Engineer: A loop tyrosine stands out at this site on an Ig-like domain-containing protein from Laurasiatheria. Here is the target sequence: AGIRLTRPSLPALCLSRALHAQHGVLPRPSIWAEPGPVIPWGQPVNIVCQGPAESATFRLEKKGTSSYKDEENPGQETQARFTIAKVDEDTAGLYHCRYHTYASWSEPSEDLKLEVTGEDR

The starting binder is this nanobody: QVQLVESGGGLVQAGGSLTLSCVASGRTDDIYITGWFRQAPGKEREFVAAIRWSSGRTNYADSVKGRFTISRDDAKNTVYLQMNSLKPEETAVYYCAAIARSPSHPSGGEYDYWGQGTQVTVSS

Numbering runs sequentially along each chain, with no antibody scheme. What surrounds that tyrosine?

Analyst: It is the target's Tyr102, in a loop with Ala103 and Trp105, and the site extends over strands carrying Ala56, Arg59, Asp70, Glu72 and His100. Structures and binding outcomes alike are computed here, not measured. Each step is compared with the template, the best design so far.

Engineer: The first step is Tyr32Ala/Pro106Lys/Gly108Leu/Tyr111Ile. How does it do?

Analyst: It scores far below the template, with no reliable pose. In the template, CDR1 Tyr32 hydrogen-bonds to target Thr57 and the Ala56 backbone and rests against Glu72. CDR3 Tyr111 lies against target Tyr102 and Ala103, while the binder's Pro106 and Gly108 only graze the surface. Losing both rings may be costly, but no substitution is isolated.

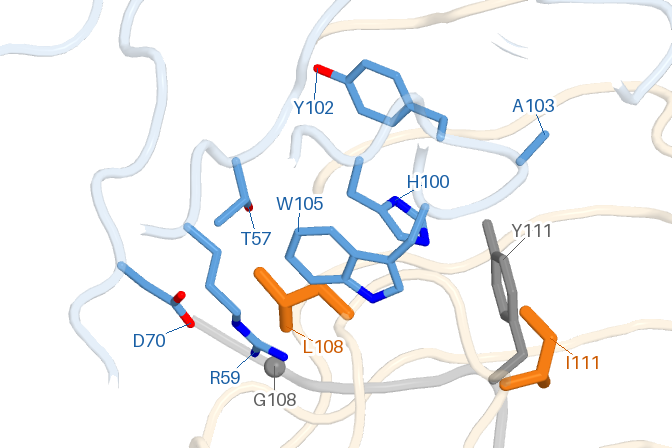
Gly108Leu and Tyr111Ile laid onto the template's pose near target Arg59, Asp70 and Tyr102, with old side chains gray, new ones orange and target residues blue. Each close-up shows one of several predicted models, with close polar atoms joined by dashes; the text counts only contacts that most of the models share.

Engineer: What about Ala50Val, in CDR2?

Analyst: It underperforms badly in silico and yields no dependable pose. The binder's Ala50 sits against target Tyr102, and valine's extra methyl groups probably crowd that ring.

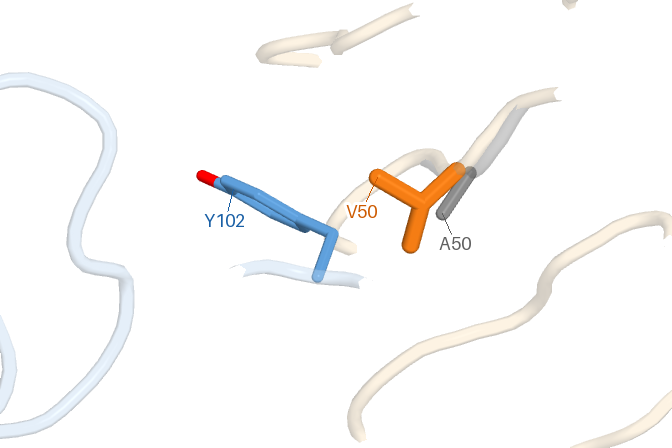
Ala50Val laid onto the template's pose beside target Tyr102.

Engineer: And Tyr32His/Ile33Trp/Asn59Val/His105Ile?

Analyst: That comes out far behind in the prediction, without a convincing placement. The binder's Ile33 and Asn59 both touch target Tyr102, where tryptophan may be too bulky. Isoleucine also cannot supply the hydrogen bond from CDR3 His105 to target Tyr68. Any of the substitutions could be responsible.

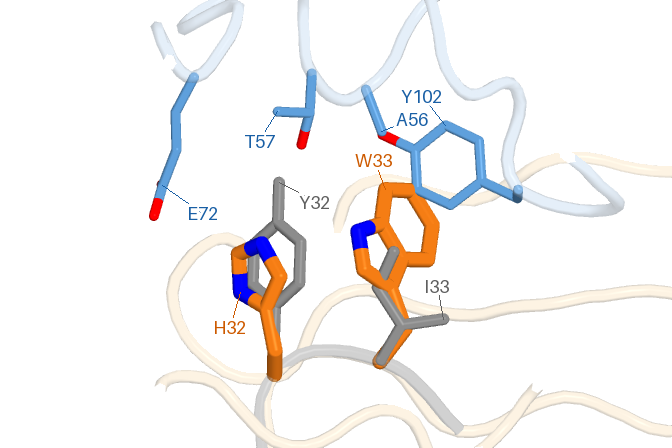
Tyr32His and Ile33Trp laid onto the template's pose near target Ala56, Thr57, Glu72 and Tyr102.

Engineer: What does Tyr32Leu do alone?

Analyst: It scores far below the template, and the pose becomes uncertain. Leucine has no hydroxyl to offer target Ala56 and Thr57, which suggests that the starting arrangement depends on the tyrosine's bonds or its ring.

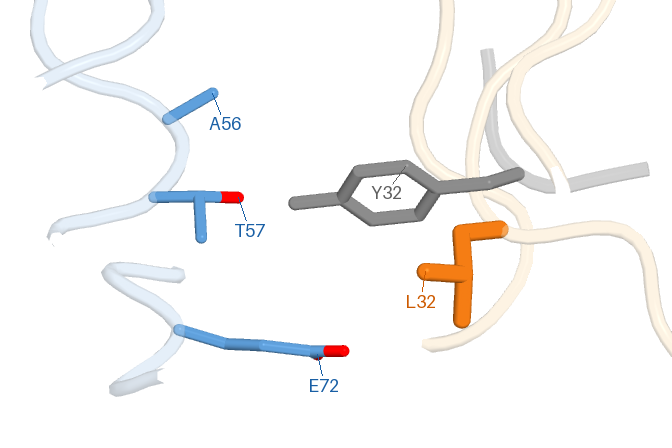
Tyr32Leu near target Ala56, Thr57 and Glu72.

Engineer: How about Tyr32Val/Ile33Ser/Ser104Gly/Ser107Ala?

Analyst: The variant falls well behind in the prediction, with no trustworthy pose. Both CDR1 side chains shrink, plausibly leaving gaps at target Thr57 and Tyr102. In CDR3, Ser104 uses its backbone to bond to target Tyr68, and Ser107 lies against target Asp70 and Glu72. Their share of the loss is unknown.

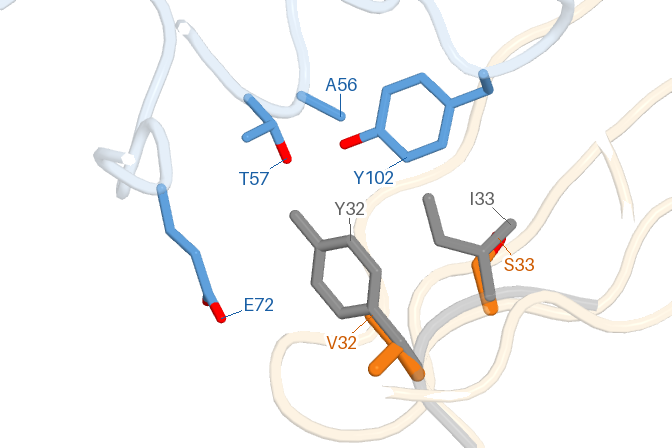
Tyr32Val and Ile33Ser laid onto the template's pose near target Thr57, Glu72 and Tyr102.

Engineer: Where does Arg52Phe/His105Tyr/Pro106Asn land?

Analyst: Far below the template in silico, with no settled pose. CDR2 Arg52 hydrogen-bonds to target Tyr102 and the backbones of Ala56 and Asn73, which phenylalanine's side chain cannot do. The binder's contact with target Tyr68 may be disturbed too, so the cause stays open.

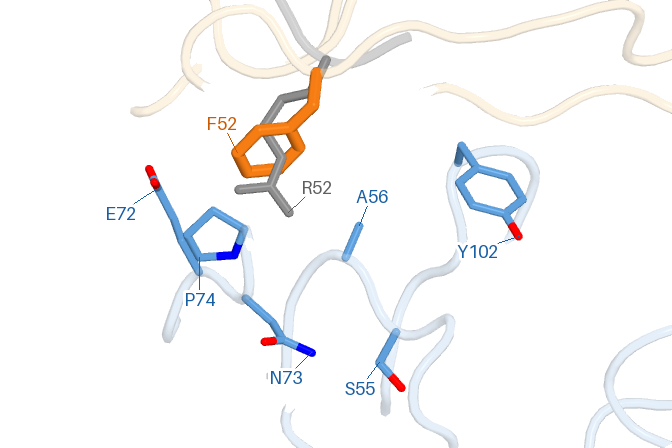
Arg52Phe near target Ala56, Asn73 and Tyr102.

Engineer: Next is Tyr32Leu/Ile33Leu/Arg52Leu/Asn59His.

Analyst: It outperforms the template in silico and replaces it. The pose shifts, and hydrogen bonding gives way to packing: the binder's Leu32 meets target Thr57, Asp70 and Glu71, and Leu52 meets target Ala56, Glu72 and Tyr102. The binder's Leu33 and His59 keep their predecessors' contact with that tyrosine.

Elsewhere, the binder's Ser55 gains hydrogen bonds to target Glu72, and its Ile99 reaches target His100. Its Arg101 loses a salt bridge to target Glu72, and its His105 leaves target Tyr68. Since Tyr32Leu alone does so poorly, that leucine seems to need the new surroundings, though no single partner can be credited.

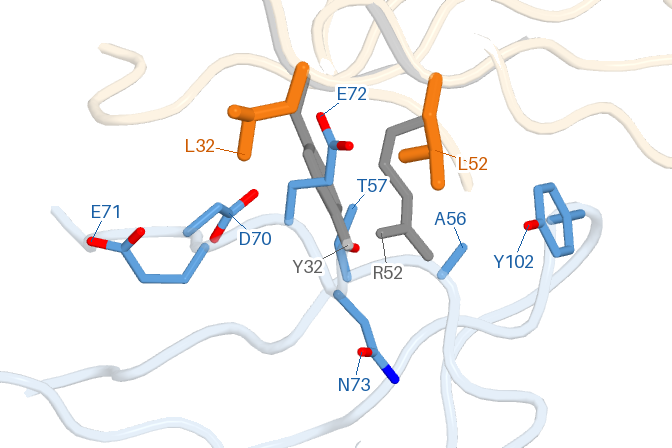
Arg52Leu and Tyr32Leu, with the old binder laid onto the new pose, near target Ala56, Thr57, Glu72 and Tyr102.

Engineer: What happens with Asp112Phe, in CDR3?

Analyst: It scores far below the new template and has no credible pose. The binder's Asp112 forms a salt bridge with target Arg59, although it also lies near the like-charged target Asp70. Losing the bridge, or forcing a ring among these charges, apparently outweighs any relief from repulsion.

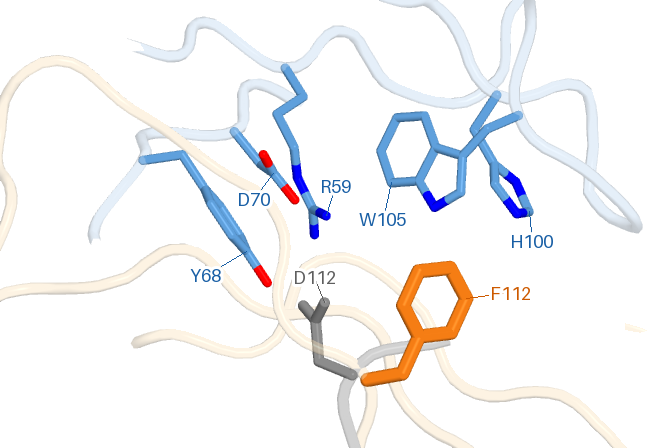
Asp112Phe laid onto the template's pose near target Arg59 and Asp70.

Engineer: And Ser55Asn/Ile99His/Pro106Phe?

Analyst: This underperforms heavily in silico, leaving the placement unresolved. In the template, the binder's Ser55 bonds to target Glu72, Ile99 nestles against target His100 and Trp105, and Pro106 touches target Tyr68. A polar histidine may suit that aromatic patch poorly, but its effect is not separable.

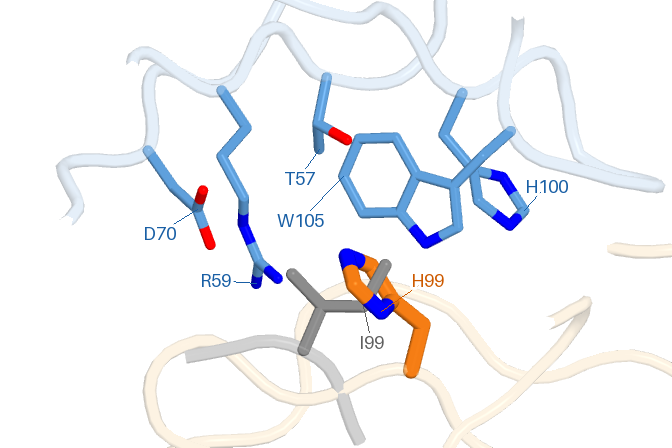
Ile99His near target His100 and Trp105.

Engineer: What about Ile99Leu?

Analyst: It comes out ahead in the prediction and becomes the template. This CDR3 leucine touches the same target His100 and Trp105, so the gain may come from its different branching letting the loop settle. The binder's Ala100 backbone now bonds to target Arg59, and Arg101 regains its salt bridge to target Glu72. The binder's Leu32 trades target Thr57 for Glu72, while its Ser55 loses the bonds to that glutamate.

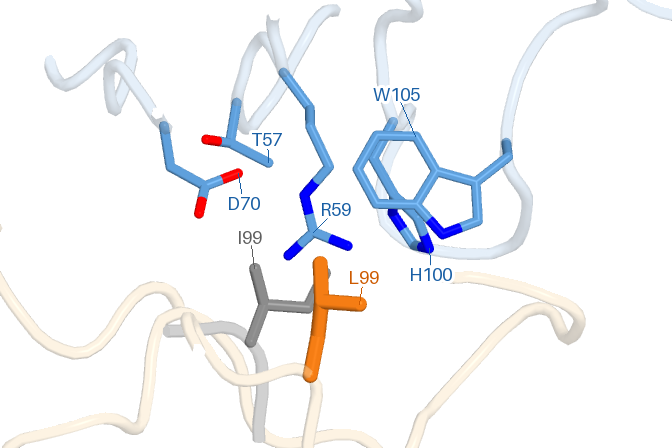
Ile99Leu near target Arg59, His100 and Trp105.

Engineer: How does Leu33Pro/Arg57Leu/Arg101Val fare?

Analyst: It scores far below the template, and no firm pose emerges. CDR2 Arg57 bonds to the target backbone at Ala53, Asn73 and Gly75. Leucine cannot replace those bonds, nor can valine keep the salt bridge to target Glu72. Proline may also distort CDR1 where Leu33 meets target Ala56 and Tyr102. Each is a plausible cause.

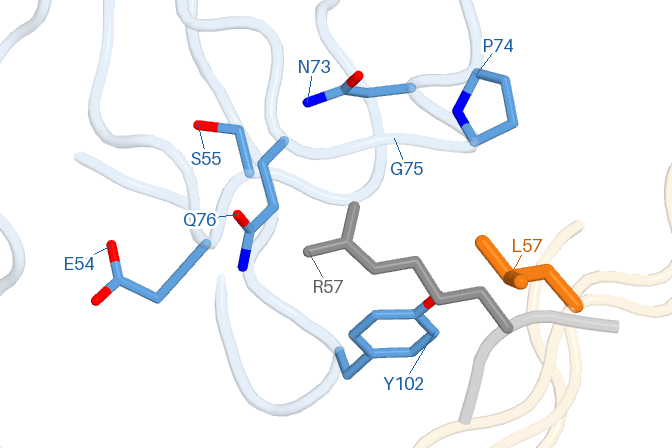
Arg57Leu near target Asn73, Pro74 and Gly75.

Engineer: And Ser102Gly/Pro103Lys/Ser107Thr, all in CDR3?

Analyst: It scores about level with the template, which stays. The binder's Gly102 keeps serine's backbone bond to target Tyr68, and Lys103, like the proline, only brushes target Ser66 and Tyr68. Its Thr107 loses serine's bond to target Trp105 and finds no steady partner. These side chains seem to contribute little.

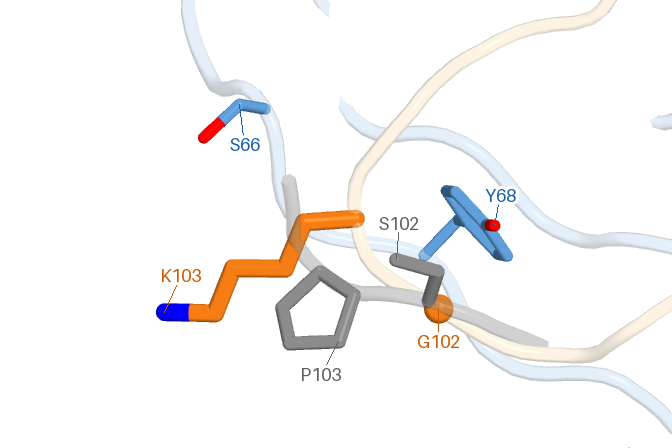
Pro103Lys and Ser102Gly near target Ser66 and Tyr68.

Engineer: What does Leu33Ser do?

Analyst: It comes out far behind in the prediction. Serine bonds to the backbone of target Tyr102, but gives up leucine's packing on that residue and target Ala56. The pose shifts: the binder's Leu32 moves from target Asp70 and Glu72 to His100 and Trp105, and framework Phe47 leaves target Tyr102. New hydrogen bonds, including one from the binder's Ser55 to target Glu72, apparently cannot replace the nonpolar bulk.

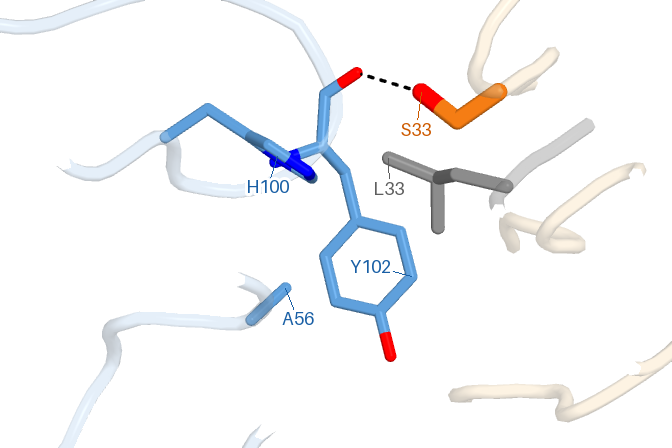
Leu33Ser near target Ala56, His100 and Tyr102.

Engineer: How about Tyr111Met?

Analyst: It underperforms the template in silico, plainly though not drastically. Methionine keeps contact with target His100 but loses both the packing on target Tyr102 and the bond to its backbone. The binder's Glu110 also loses a bond to the target Trp105 backbone, while framework Phe37 reaches target Ala103. Tyrosine probably fits because it combines a ring with a hydroxyl.

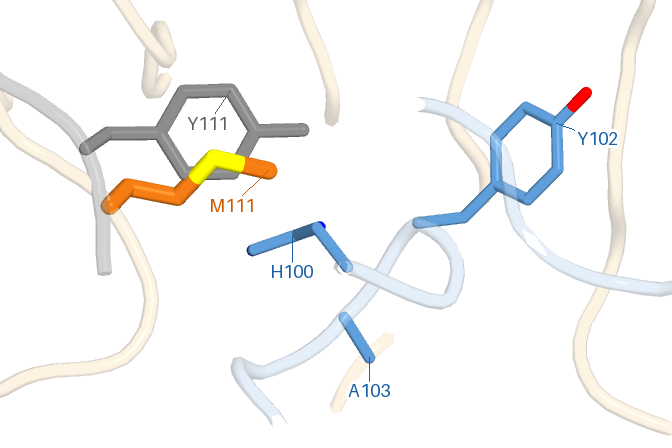
Tyr111Met near target His100, Tyr102 and Ala103.

Engineer: And Ser55Ala/His59Asn/Gly109Pro?

Analyst: It scores above the template and is carried forward. The substituted positions keep their partners: the binder's Ala55 touches target Pro74, the restored Asn59 touches target Tyr102, and Pro109 bonds backbone to backbone with target Trp105. New packing joins the binder's Leu33 to target His100, Phe37 to target Ala103, and Arg57 to target Pro74, while the binder's Glu110 loses its bond to the target Trp105 backbone. Proline may stiffen CDR3, but no substitution is tested alone.

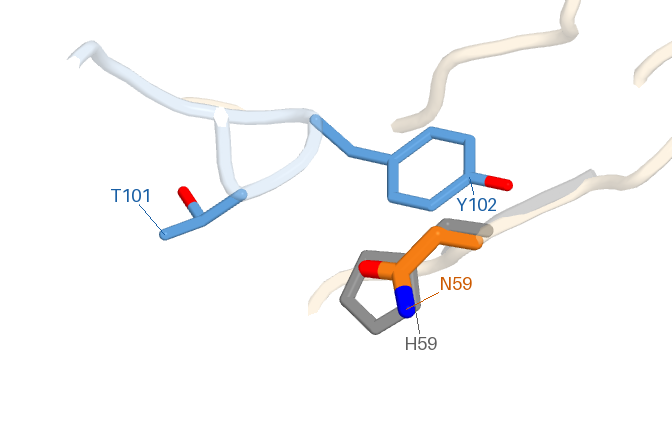
His59Asn near target Thr101 and Tyr102.

Engineer: Which design is best overall?

Analyst: That one, which carries Tyr32Leu/Ile33Leu/Arg52Leu/Ser55Ala/Ile99Leu/Gly109Pro relative to the start. It far outperforms the start in silico, with a confidently predicted interface. Its sequence is: QVQLVESGGGLVQAGGSLTLSCVASGRTDDILLTGWFRQAPGKEREFVAAILWSAGRTNYADSVKGRFTISRDDAKNTVYLQMNSLKPEETAVYYCAALARSPSHPSGPEYDYWGQGTQVTVSS

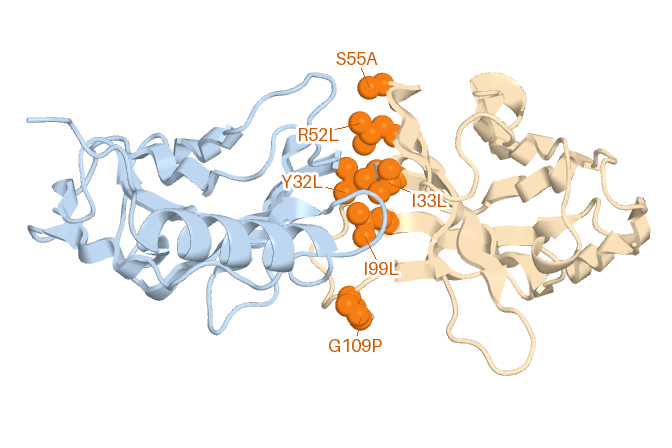
The whole final complex, with the target pale blue, the binder pale orange and side chains that differ from the start as orange spheres.

Engineer: So what does this target want from a binder?

Analyst: The predictions favor a close, largely nonpolar enclosure for target Tyr102, built from the binder's Leu33, Phe47, Leu52, Asn59 and Tyr111, with a small alanine at 50. They prefer leucine to isoleucine at binder position 99, against target His100 and Trp105, and accept leucine at 32 only alongside other substitutions.

Around that core, the favored design keeps Arg57 for the target's loop backbone, Arg101 for target Glu72, and Asp112, seen earlier pairing with target Arg59. Binder positions 102, 103 and 107 appear tolerant. The predictions argue against extra bulk at binder position 50, a small polar residue at 33, methionine in place of the ring at 111, and a hydrophobic ring in place of the acid at 112.